Mutating a minibinder against a cupin domain-containing protein

The target is a cupin domain-containing protein from Stappiaceae: MKSPALFLGMSLGLTAVFAATGAQAGKCPPEHVLTEPREVERVGTKWLTREITANVKLAGWRDMGDFMLRQRRLKLAPGGTVPTHSHADRPAIVFLAKGTVTEHNSFCAVPIAHHAGAPSEEFGVGFTHWWENTGSETATFISTDVVPFPADGTPYYGWERGVSPEAQYGQ

The starting minibinder: MSGKDPTSPETVKVVVEGLKDMTPDGIVYKSDVDTSDPDDVRQIAAMKQYIKEHGIKLEFKDNDQ

Folding the sequences together gives this model.
């Protein structure tokens, strides 16, 4: 005797995990944080200006070599890109002072939305990222990093024009 | 702006106005933009027309020093 045709209406339990509670702009959503870096697209410079606004010489402090704590103001026009670069050997903190931008980060499986007031901590082996201005107004970053300082004590001040996009400390 | 035609009047206006505010000498240098992409070349051409039509003091410079 054949059993009556039972429709196996059991849906596969493909449950989309929605972890929207408490998500913060400027950070990778916790469910998308990667423990190993992914490859990110290689993009170039577009509509980006950089001005060195301040520095602190670190030579002699706590046996530091010839380094400086450098501060810059970066401006990125709508549709502009900050080129792909690494922070493996250059610790930085970037603060978005104006506008909205999207970050593409090797330790995040998804793009990261940033709004004005958001800091970004940038340092680690495999840390590679680029940015695009997906908003409609010029974005302003305040970037603070630690980079080599010339032994002659000449500070790096002013506009970084004519600097190669591939310069090790240009981004 | 993602997915928009880079030469559309709306996009060109927004980019030109943004560049006005971030270039204190009114000059866009080659180091501020990669011009090897054909879409960027087309966009720059449309921007130059917009600049001319509106009397905007913004120009593109090939010289990086």

Every structure and binding outcome here is a prediction, with no measurement behind it.

Problem: Does mutating the binder's tyrosine 29 to aspartate and glutamine 43 to tyrosine leave binding unchanged?

Solution: No, predicted binding falls far below that of the parent, the best design so far, which stays. In the parent, loop residue Tyr29 rests against target Arg161, and Gln43 in helix 2 hydrogen-bonds to target Lys46. The candidate cannot be placed reliably, and neither mutation can be blamed alone.

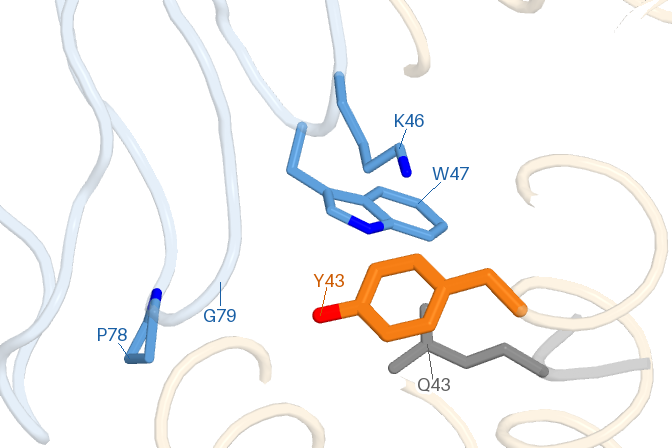
Glutamine 43 to tyrosine (old side chain gray, new orange), with target Lys46, Trp47, Pro78 and Gly79 in blue. Each close-up shows one of several predicted models, with close polar atoms joined by dashes; the text follows the consensus of the predictions, so the two can differ.

Problem: Is glutamine 43 to serine likely to hurt the interaction?

Solution: Yes, badly, by prediction, so the parent stays. Serine seems too short for the hydrogen bond to target Lys46 and only grazes target Trp47. Binder Phe60 also loses that tryptophan.

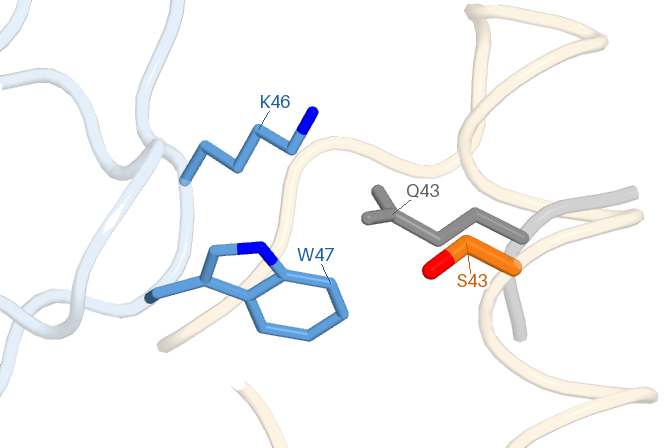
Glutamine 43 to serine, with target Lys46 and Trp47.

Problem: Should methionine 22 to glutamate be carried forward?

Solution: No, it is predicted to undermine binding severely. Binder Met22, in helix 1, lies across target Leu48, Thr49, Lys75, Leu76, Ala77 and Thr138. With glutamate no dependable binding mode emerges, perhaps because burying a charge there is costly.

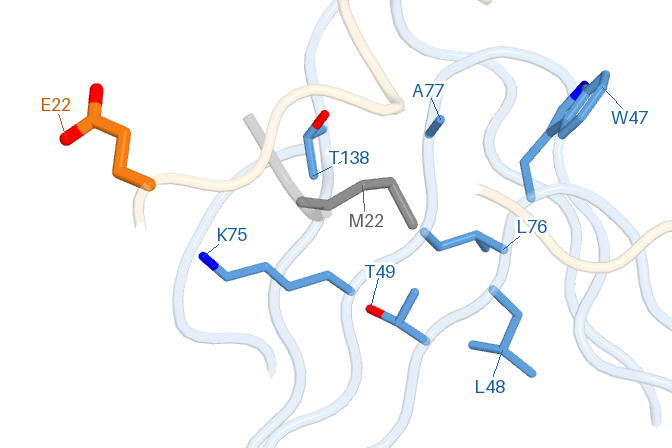
Methionine 22 to glutamate, overlaid on the parent's pose near target Thr49, Lys75 and Ala77.

Problem: Does valine 33 to isoleucine affect binding?

Solution: Not appreciably in the prediction, and valine stays. The longer loop side chain keeps target Trp47 and also reaches target Lys46, without evident benefit.

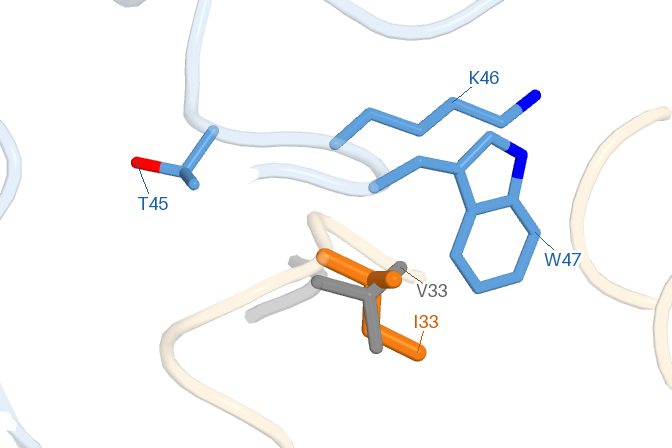
Valine 33 to isoleucine, with target Thr45, Lys46 and Trp47.

Problem: How would alanine 45 to glutamate change the interaction?

Solution: It is predicted to strengthen it, and this candidate becomes the parent. Neither residue at this helix 2 position touches the target consistently. Elsewhere, binder Ile27 gains a backbone hydrogen bond to target Arg161, and binder Val33 meets target Lys46. The contacts do not reveal how glutamate brings this about.

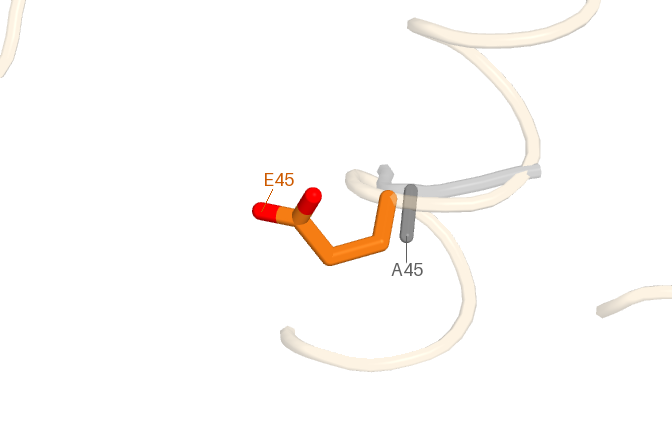
Alanine 45 to glutamate, with no target residue near enough to draw.

Problem: Does mutating methionine 1 to serine and methionine 47 to glutamine leave binding unchanged?

Solution: No, computed binding drops sharply, and both are discarded. The binder's first residue lets go of target Gly79. Binder Gln47, in helix 2, only brushes target Trp47, which also loses binder Ile44 and Phe60. Disrupted hydrophobic cover for that ring is a plausible cause, though neither mutation is tested alone.

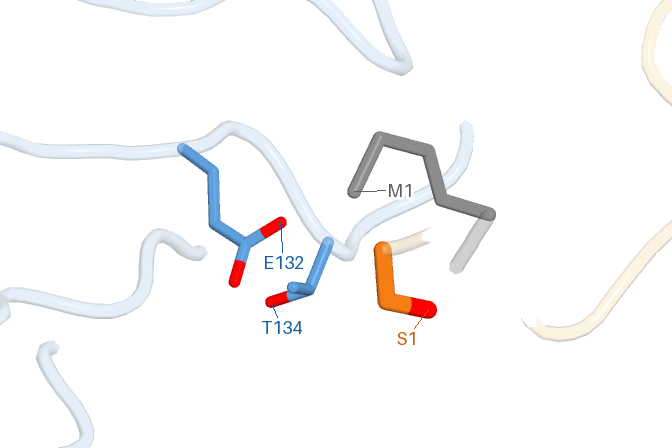
Methionine 1 to serine, with the parent overlaid on the new pose near target Glu132 and Thr134.

Problem: Is aspartate 40 to asparagine likely to hurt the interaction?

Solution: No, it is predicted to help greatly, giving a new parent. This helix 2 residue trades its salt bridge with target Lys46 for a hydrogen bond, while binder Gln43 now leans against and hydrogen-bonds to target Trp47. The neutral amide may let the helix settle better, so a charge pair is not automatically preferable.

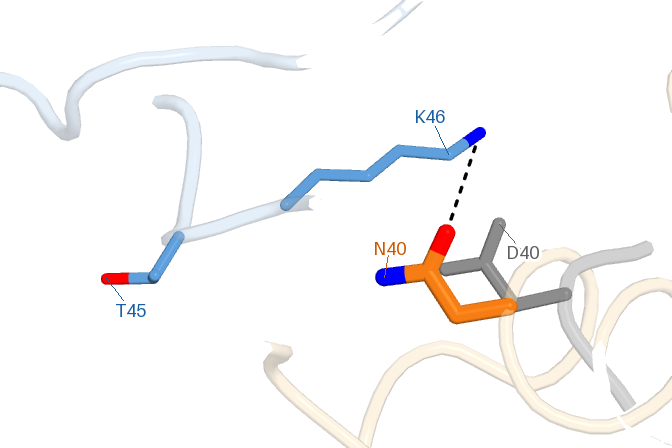
Aspartate 40 to asparagine, with target Thr45 and Lys46.

Problem: Should valine 33 to leucine and glutamine 43 to lysine be carried forward?

Solution: No, modelled binding is far worse, with no trustworthy placement. Both parent residues touch target Trp47, and binder Gln43 hydrogen-bonds to it and to target Lys46. The new lysine might repel Lys46, but leucine could contribute too.

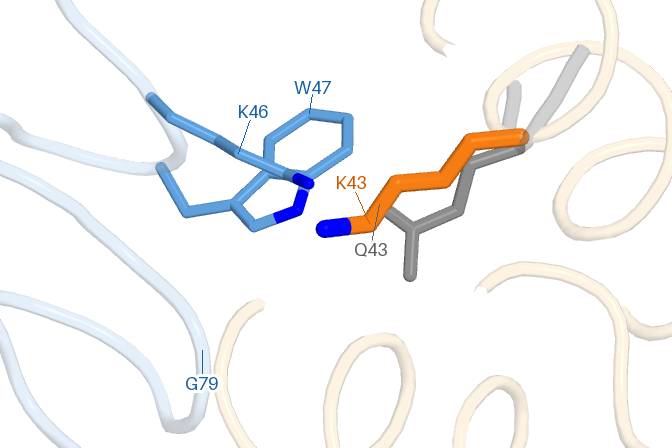
Glutamine 43 to lysine, overlaid on the parent's pose near target Lys46, Trp47 and Gly79.

Problem: Does glutamine 65 to asparagine affect binding?

Solution: It is not predicted to, and the parent stays. The binder's last residue, now shorter, loses contact with target Val163, suggesting that this contact matters little.

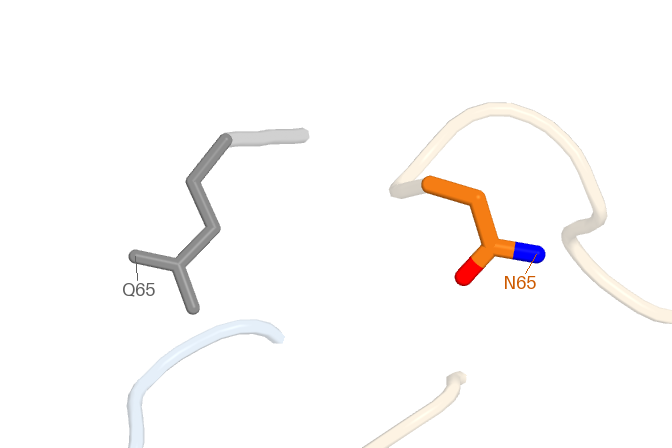
Glutamine 65 to asparagine, with the parent overlaid on the new pose and no target residue nearby.

Problem: How would glutamine 43 to tryptophan change the interaction?

Solution: It is expected to weaken it greatly, so glutamine stays. No convincing complex forms. The bulky ring probably cannot fit where the slender amide hydrogen-bonds to target Lys46 and Trp47. Since serine also fares badly, both reach and shape seem to matter.

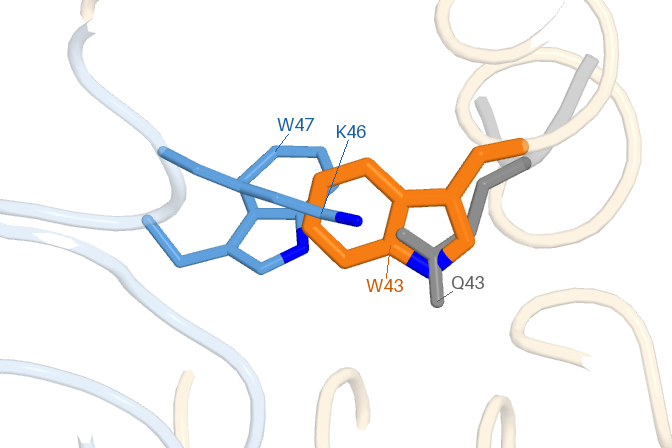
Glutamine 43 to tryptophan, overlaid on the parent's pose near target Lys46 and Trp47.

Problem: Does methionine 22 to leucine leave binding unchanged?

Solution: Yes, predicted binding is about the same, and the parent stays. On the target, leucine keeps Thr49, Lys75, Leu76 and Ala77, gains Trp47, and loses Leu48 and Thr138. This patch apparently accepts another hydrophobic shape far more readily than glutamate.

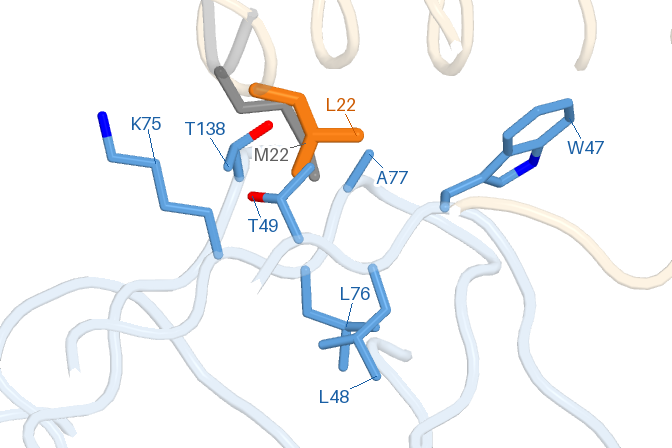
Methionine 22 to leucine, with target Trp47, Thr49, Lys75 and their neighbors.

Problem: Is valine 15 to leucine likely to hurt the interaction?

Solution: Yes, modelled binding weakens, so valine stays. This helix 1 position still touches target Trp47, but binder Asn40 loses its hydrogen bond to target Lys46, and binder Val14 leaves target Ser136. The extra bulk may nudge the interface out of alignment.

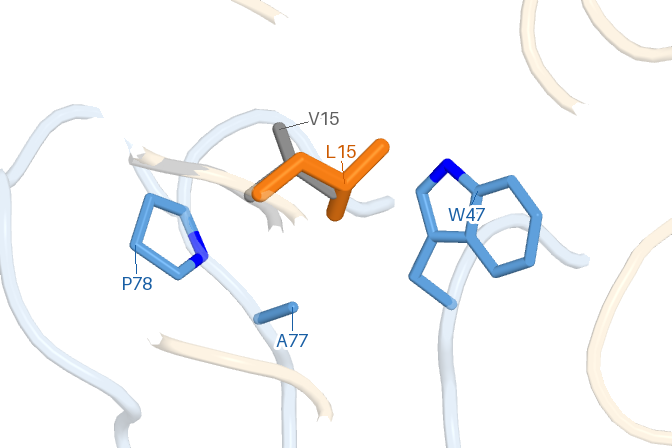
Valine 15 to leucine, with target Trp47, Ala77 and Pro78.

Problem: Should aspartate 32 to serine be carried forward?

Solution: It is optional, as predicted binding is similar, and aspartate stays. This loop residue loses its salt bridge to target Arg161 and adds a hydrogen bond to the backbone of target Leu48. Its backbone pairing with target Trp47 and Leu48 survives and may matter more than the charge.

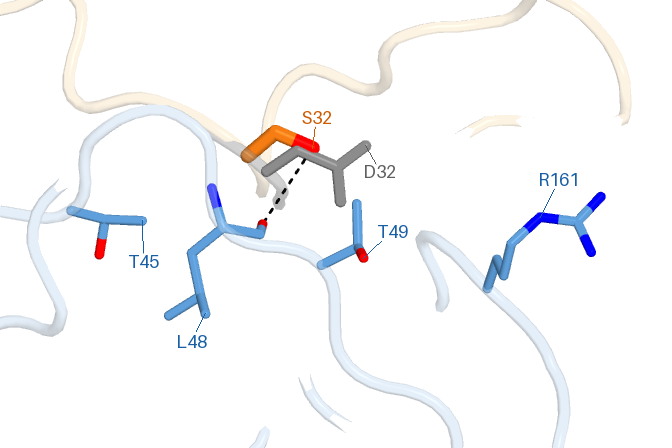
Aspartate 32 to serine, with target Thr45, Leu48, Thr49 and Arg161.

Problem: Do tyrosine 29 to histidine and asparagine 40 to tyrosine affect binding?

Solution: They seem to: predicted binding weakens, and neither is kept. Binder His29 stays against target Arg161 and adds a hydrogen bond. Binder Tyr40 loses target Lys46, which forms a salt bridge with binder Asp37 instead. Losing the amide may be the cost, but the pair leaves that unresolved.

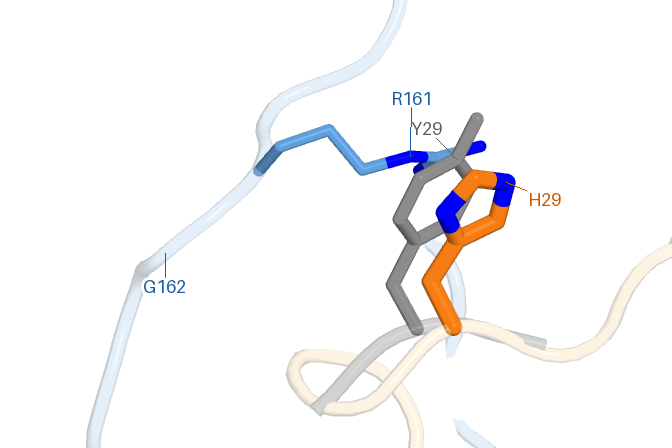
Tyrosine 29 to histidine, with target Arg161 and Gly162.

Problem: How would leucine 19 to tryptophan change the interaction?

Solution: It is predicted to weaken it severely, so leucine stays. Binder Leu19, in helix 1, nestles against target Trp47. The candidate finds no reliable placement, probably because the much larger side chain crowds this spot.

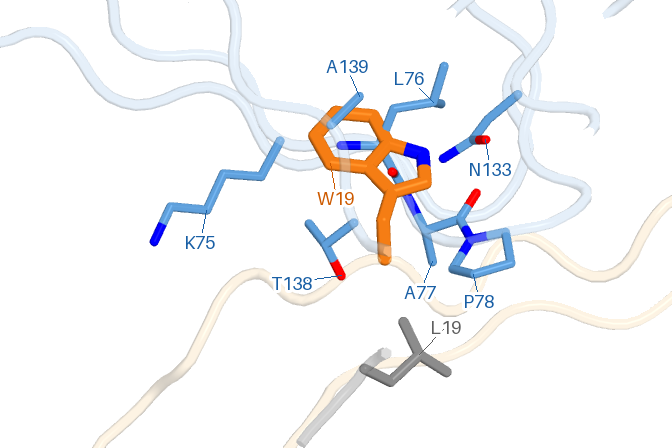
Leucine 19 to tryptophan, overlaid on the parent's pose near target Ala77, Pro78 and Thr138.

Problem: Does mutating isoleucine 27 to glutamine and aspartate 32 to threonine leave binding unchanged?

Solution: No, computed binding goes down, and the parent stays. The binder shifts: its Gln27 lacks the backbone hydrogen bond to target Arg161, and its Thr32 touches target Thr45 instead of pairing with target Trp47 and Leu48. Serine preserves that pairing without penalty, so its loss may matter, whichever mutation causes it.

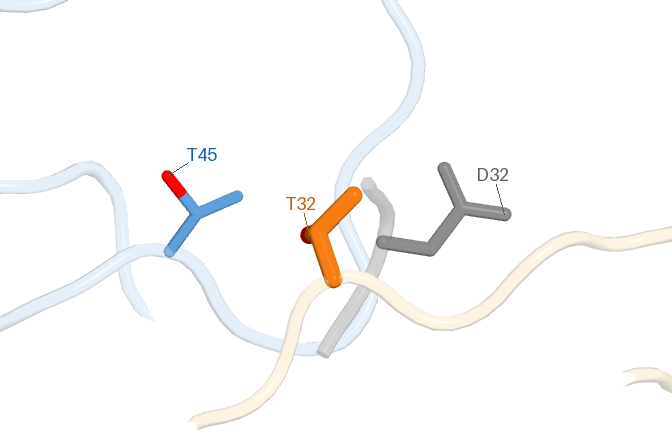
Aspartate 32 to threonine, with the parent overlaid on the new pose near target Thr45.

Problem: Are glycine 18 to alanine and methionine 22 to isoleucine likely to hurt the interaction?

Solution: No, they are predicted to help, and both are kept. Binder Ala18 meets target Ala77 and Pro78, replacing glycine's backbone hydrogen bond to target Thr138. Binder Ile22 retains target Thr49, Lys75 and Thr138. The new methyl may fill a gap and steady helix 1, but the credit belongs to the pair.

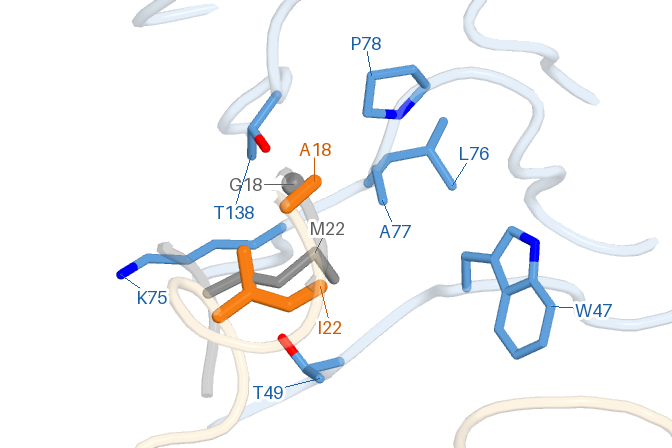
Glycine 18 to alanine and methionine 22 to isoleucine, with target Thr49, Lys75, Ala77, Pro78 and Thr138.

This candidate, carrying Ala18, Ile22, Asn40 and Glu45, is the best overall, with a confidently modelled interface and far better predicted binding than the start: MSGKDPTSPETVKVVVEALKDITPDGIVYKSDVDTSDPDNVRQIEAMKQYIKEHGIKLEFKDNDQ

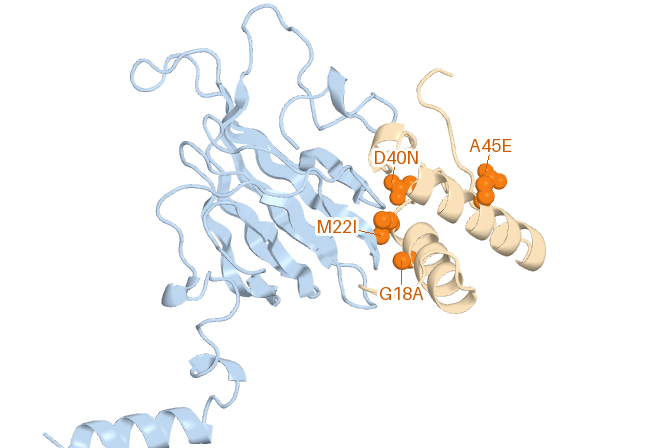
The final complex, target pale blue and binder pale orange, with mutated side chains as orange spheres.

The predictions favor a binder that surrounds target Trp47 with hydrophobic side chains, here Val15, Leu19, Val33, Ile44, Met47 and Phe60. They favor neutral amides at binder positions 40 and 43 facing target Lys46, and a small residue at 18 paired with an aliphatic one at 22 near target Lys75 to Pro78. The binder's loop pairs its backbone at 32 and 34 with target Trp47, Leu48 and Thr45, while its Asp25, Ile27 and Tyr29 engage target Arg161. Binder Glu45 appears to help indirectly.

In the binder, the predictions disfavor extra bulk at 15 and 19, a negative charge at 22, and replacing Gln43. Paired mutations also argue, less certainly, against a polar residue at 47, a large ring at 40, and disturbing the loop's backbone pairing.